The target is a lipocalin family protein from an uncultured Rikenella species. The site lies mostly on its beta strands, with some loop and helix residues, and mixes many acidic side chains with aromatic and aliphatic patches.

Target sequence: MTWEVYKTYYADEEGSEWDDEYGVAAGCQSFLIITANGTGAMEDIDEGNKHTTSFTYEIESGYVTITDSYGDTERWTVKSLTDKGLVLESICGNETLAIYYKRIK

The starting design, a 92-residue minibinder: GSTRAVKFRLEIDGKTYIVGAMLQRQRGPDEVYYRVTWVLKPDPDDPDATGSLLALLVIVIDPDDLDSEFEILMAKLREKTKEKAKKLLELQ

Nothing here is measured in a lab: the structures are computed, and every effect is judged by how a prediction model rates the interface. Each candidate mutates the binder and is compared with the baseline, meaning the best design so far.

The first candidate is R27Q, in strand 2, where the arginine lies against target Y70. It scores below the baseline and is dropped. The model cannot place this variant reliably, so the glutamine's contacts are unknown. Arginine's long chain and flat, charged tip may suit an aromatic ring in acidic surroundings better.

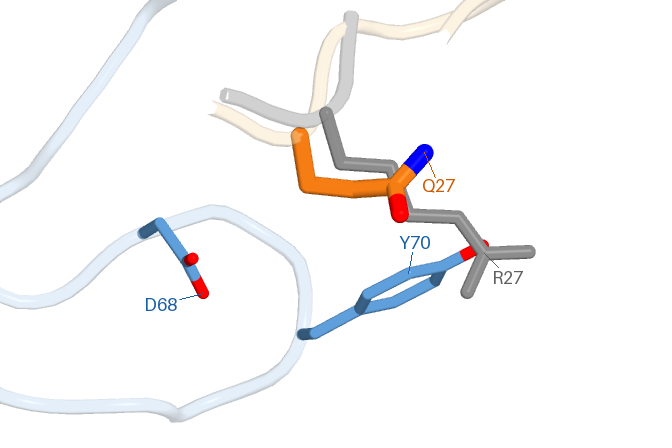
R27Q near target D68 and Y70, with the old side chain gray, the new one orange and target residues blue. Throughout, dashed lines are the polar contacts of just the one model drawn; some don't hold up in repeat predictions, and the text doesn't count them.

K84Y replaces a helix lysine that forms a salt bridge with target D46. Predicted affinity rises, and this becomes the baseline. The tyrosine packs against target C28, D46 and E47 and hydrogen bonds to both acids, which plausibly repays the lost charge pair in this setting.

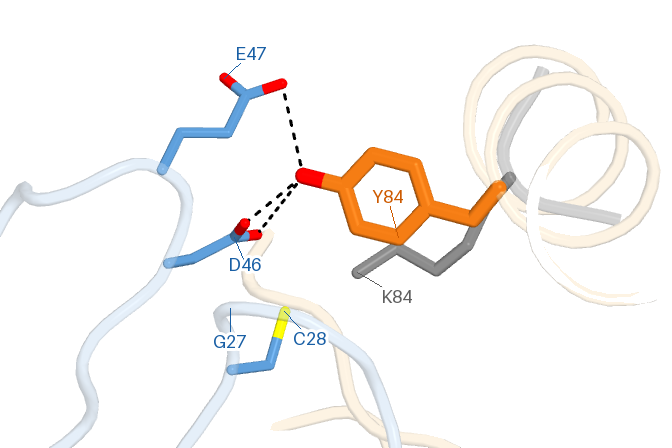
K84Y with target C28, D46 and E47.

Y33G removes a strand 3 ring that rests on target D44, H51 and T53 and hydrogen bonds to D44 and the H51 backbone. This is expected to hurt badly, so Y33 stays. No trustworthy pose emerges. Glycine cannot replace those side-chain contacts, and this baseline apparently depends on them.

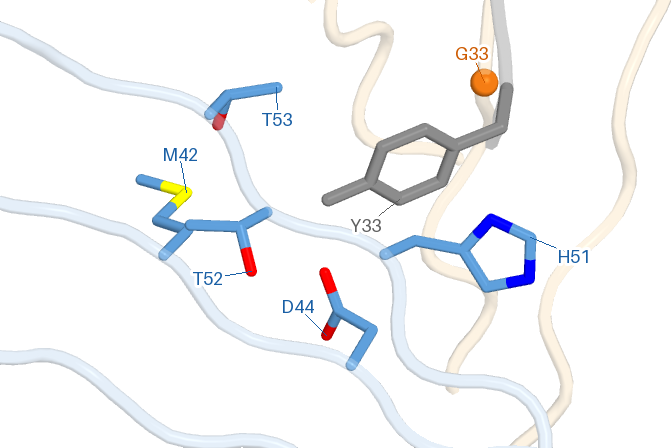
Y33G, laid onto the earlier design's pose, with target D44, H51 and T53.

Q24N shortens a strand 2 glutamine that only grazes target W76 and I99. It scores far below the baseline and is set aside. The asparagine has no consistent partner, and hydrogen bonds vanish between binder R35 and target Y101 and between binder K41 and the target E17 backbone. The faint local contacts hardly explain so large a drop.

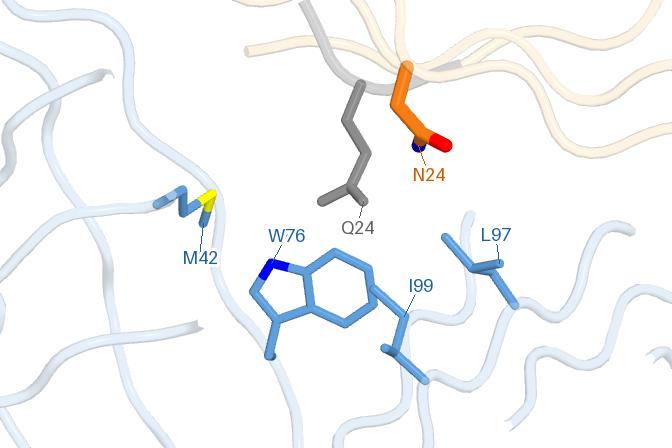
Q24N with target W76, L97 and I99.

E83K reverses the charge of a helix glutamate sitting near the like-charged target E47. Predicted affinity is about unchanged, and the mutation is not kept. The lysine does form a salt bridge with E47, but that pair may gain little over interacting with water.

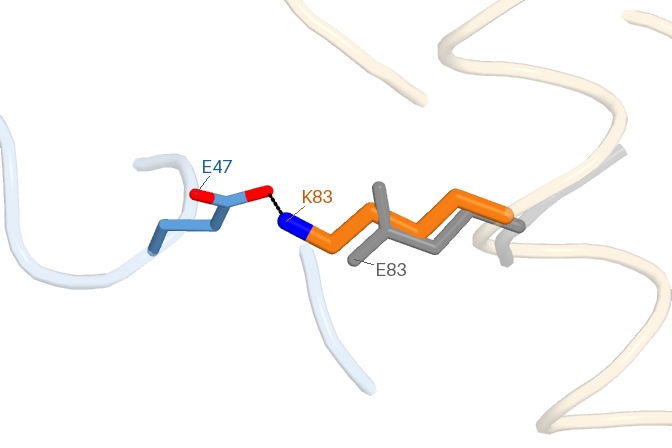
E83K beside target E47.

Next is L56R in strand 4, where the leucine contacts target C28 and Q29. This is predicted to strengthen binding greatly and becomes the baseline. The arginine packs on target V5 and C28 and hydrogen bonds to S30 and the C28 backbone. It probably succeeds by keeping a nonpolar stem while adding hydrogen bond donors at its tip. Elsewhere, binder K7 switches its salt bridge from target D12 to E13.

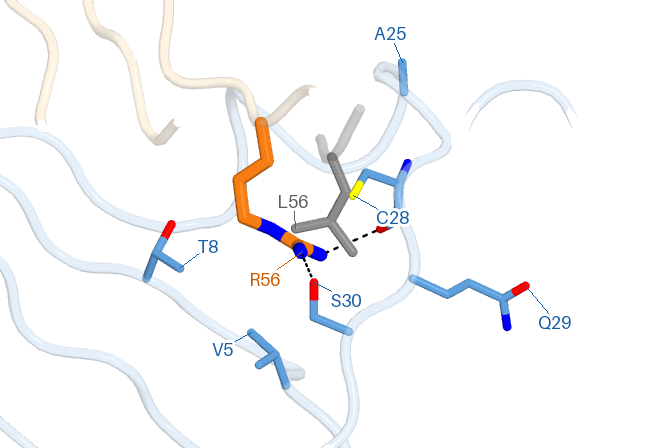
L56R with target V5, C28, Q29 and S30.

Q26D, G28L and L54A come together. In strand 2, binder Q26 hydrogen bonds to target T53 and binder G28 brushes T52 and T53, while in strand 4, L54 packs on target T8, W18, D19 and D20. The candidate scores far below the baseline and is discarded. The aspartate keeps the T53 bond but sits near the negative target D68, the new leucine rests on T53, and the alanine is left with a backbone bond to target G23. Repulsion and lost packing are both plausible causes.

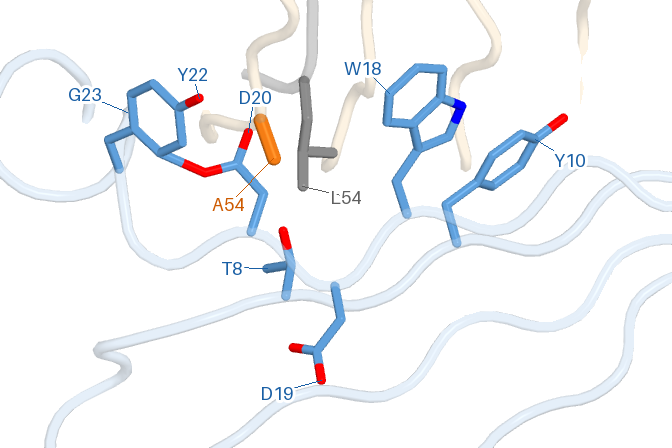
L54A with target T8, W18, D19, D20 and G23.

S68D, A75E and E83H change a loop residue and two helix residues, none in steady contact with the target in this baseline. The score is essentially level, and none is kept. The replacements find no lasting partners either, which probably explains the indifference.

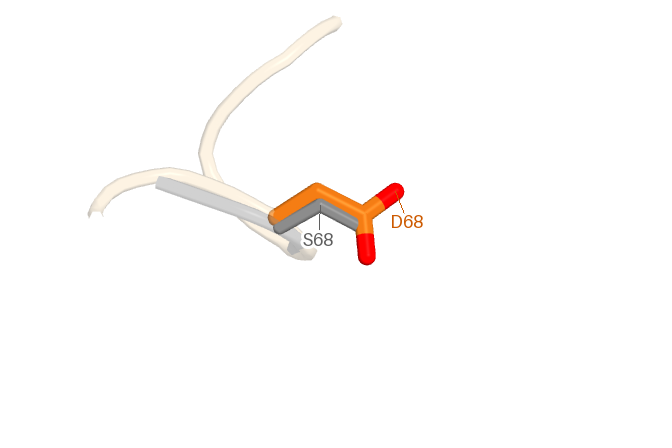
S68D, with no target residue close enough to draw.

A75E is then tried alone, at the same helix position off the interface. Predicted affinity again holds steady, so the baseline stands. The glutamate makes no stable target contact, and a few shifts further along the helix bring no net benefit.

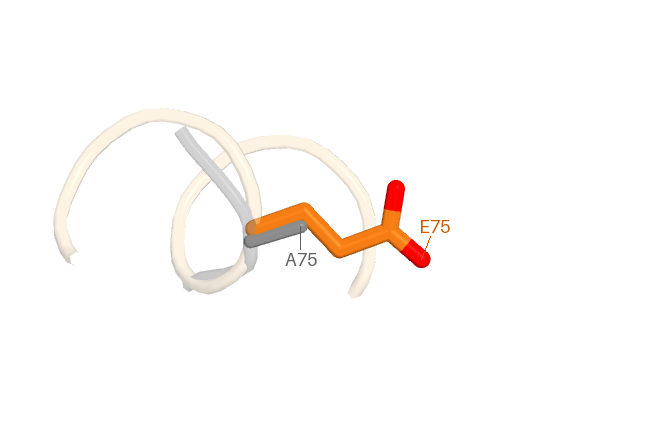
A75E, with no target residue within drawing range.

The next candidate combines T37V, L40P and L54V. In strand 3, binder T37 touches target L97 and L40 skims target W18, while L54 covers the patch around W18. The set is predicted to weaken binding sharply and is rejected. V37 moves to target T8, P40 loses contact, and V54 keeps only its D20 packing while adding a backbone bond to target A25. Proline lacks the backbone NH used in strand pairing, and valine covers less than leucine, but the blame cannot be apportioned.

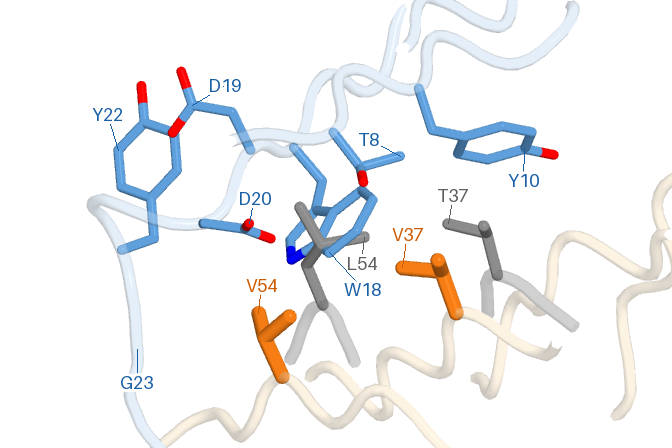
L54V and T37V with target T8, W18, D19 and D20.

G1A, M22V and V60A follow. Binder M22, in strand 2, spreads across target Y10, C92, E95, T96 and L97, whereas G1 and V60 lightly touch target T73 and H51 respectively. Predicted affinity falls, and the baseline is retained. Both alanines remain marginal, and the valine reaches only Y10 and L97. Reduced coverage at position 22 is a reasonable suspect, though it is not tested alone.

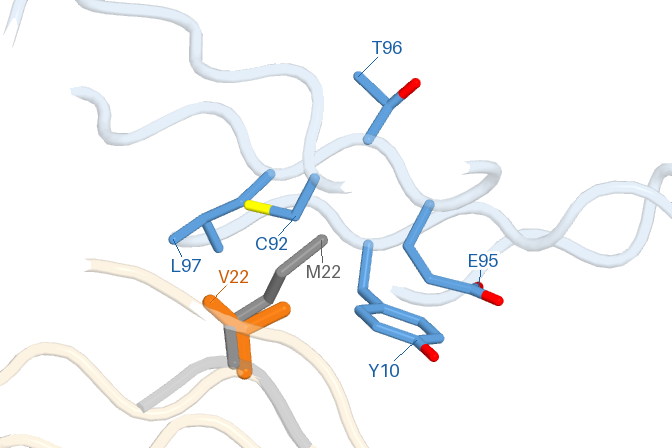
M22V with target Y10, C92, E95, T96 and L97.

V39M lengthens a strand 3 valine packed against target Y10 and W18. This is expected to hurt, so the valine stays. Methionine touches the same rings, while binder S52 loses its hydrogen bond to W18 and binder K7 trades target E13 for D12. The longer chain may nudge its neighbors out of place without adding useful contact.

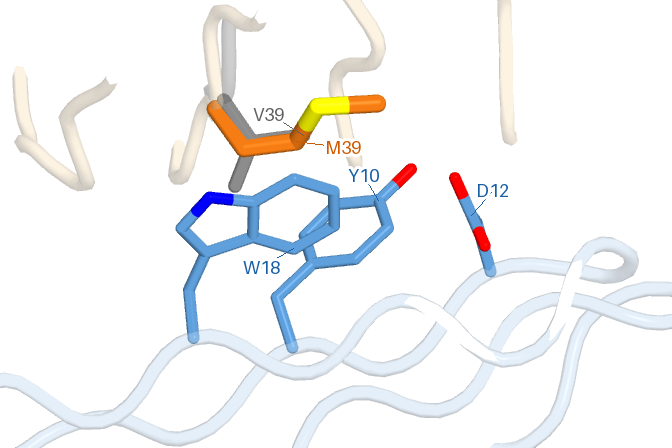
V39M with target Y10, D12 and W18.

M22F, L57R and L88M alter the broadly packed methionine, a strand 4 leucine at the fringe of target C28 and D46, and a helix leucine with no regular partner. The candidate scores about the same as the baseline and is not adopted. Phenylalanine keeps the methionine's contacts and adds target S90, while R57 stays peripheral and M88 makes no steady contact. Position 22 seems able to take another large hydrophobic residue.

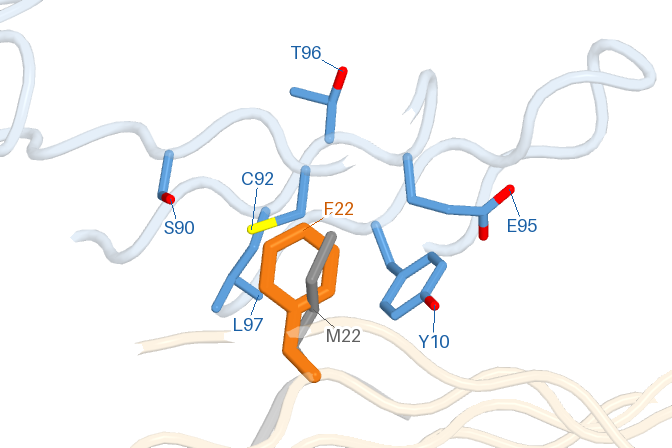
M22F with target Y10, S90, C92 and L97.

Then come Q24S, L40I and V58L. Binder Q24 now packs on target W76, L40 is at the edge of target W18, and V58, in strand 4, contacts target D46 and H51 and bonds to D46 through its backbone. Predicted affinity falls steeply, and all are dropped. The serine hydrogen bonds to target E74, the isoleucine stays marginal, and the leucine packs on target D44 and H51 without the D46 bond. Binder Y33 also loses its bond to D44. Crowding by the larger leucine could be responsible, but the serine may contribute too.

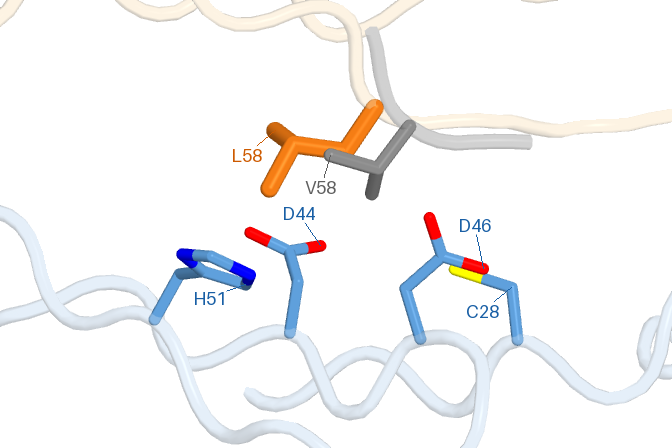
V58L with target D44, D46 and H51.

R4K swaps a strand 1 arginine that makes only glancing contact with target C92. The score hardly moves, and the arginine is left in place. Lysine keeps the charge and the same faint contact, so there is little to tell them apart.

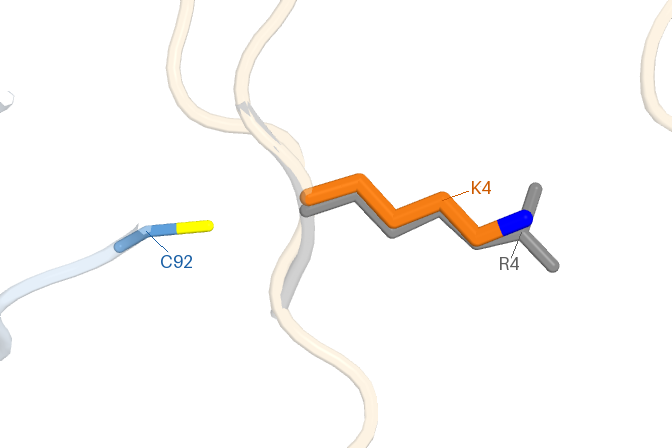
R4K near target C92.

T37I changes only the strand 3 threonine resting on target L97. It is predicted to weaken binding considerably and is not carried forward. Isoleucine touches more of the target, namely T8, L97 and I99, but binder L53 loses its backbone bond to target W18 and binder K7 its bridge to target E13. The earlier valine also appeared in a poor candidate, so this spot may favor threonine's hydroxyl as well as its small size.

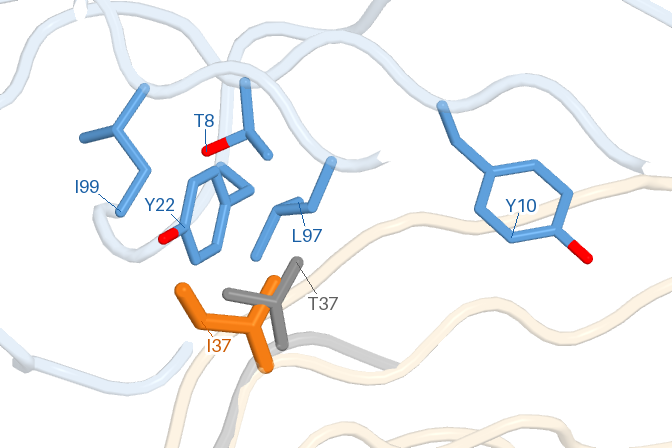
T37I with target T8, L97 and I99.

Another candidate combines Q24N, Y33G and Y84K. Binder Q24 lies on target W76, Y33 engages target D44, H51 and T53, and Y84 hydrogen bonds to target E47. It scores above the baseline and replaces it. The asparagine keeps the W76 contact, the glycine has no steady partner, and the restored lysine bridges target D46 and E47 and bonds to the A26 backbone. Binder G1 also gains backbone hydrogen bonds with target D72, T73 and E74.

Q24N and Y33G were each strongly unfavorable alone, and Y84K undoes an earlier gain, but those comparisons came before L56R. With R56 present, the interface may be able to settle differently: in this model R56 pairs with target D44, formerly a partner of Y33. That is an inference, and no single mutation can take the credit.

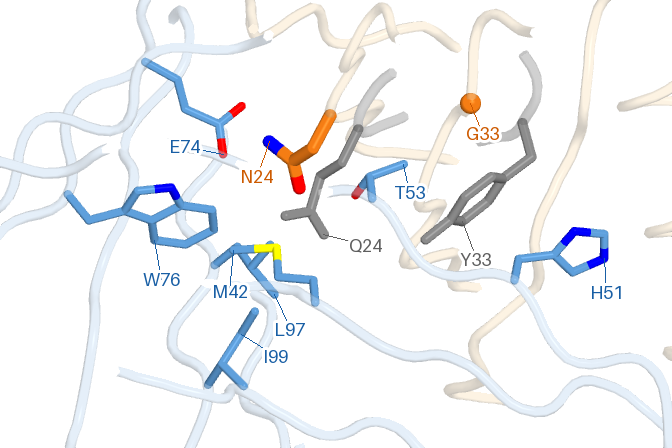
Y33G and Q24N with target H51, T53 and W76.

This last candidate is the best overall, scoring far above the start with a confidently predicted interface. Its net changes are Q24N, Y33G and L56R.

Final sequence: GSTRAVKFRLEIDGKTYIVGAMLNRQRGPDEVGYRVTWVLKPDPDDPDATGSLLARLVIVIDPDDLDSEFEILMAKLREKTKEKAKKLLELQ

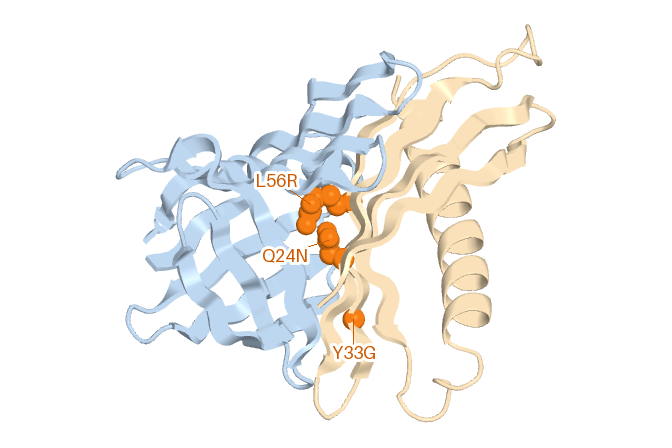
The final complex, with the target pale blue, the binder pale orange and side chains that differ from the start as orange spheres.

For this target, the predictions favor positive side chains that reach its acidic and polar groups. The clearest case is binder R56, at target C28, S30 and D44. In the final model, binder R35 also pairs with target D44, K80 and K84 with the D46/E47 patch, and K7 and K41 with the D12 to E14 stretch. Binder R27 is worth keeping against target Y70. Extra charge pairs are not automatically useful, as position 83 shows.

The packing positions appear to need matched sizes. On the binder, the predictions favor threonine at 37 against target L97 and valine at 39 against Y10 and W18. With less certainty, since the evidence comes from combined mutations, they favor leucine at 54 against W18, valine at 58 beside D46 and H51, and methionine or phenylalanine at 22 over C92 and L97.

They argue against enlarging binder positions 37 and 39 and, more tentatively, against shrinking 22 or 54, putting an acid near target D68, or placing proline in strand 3. Asparagine at 24 and glycine at 33 are favored only in the final combination, so neither should be transplanted alone.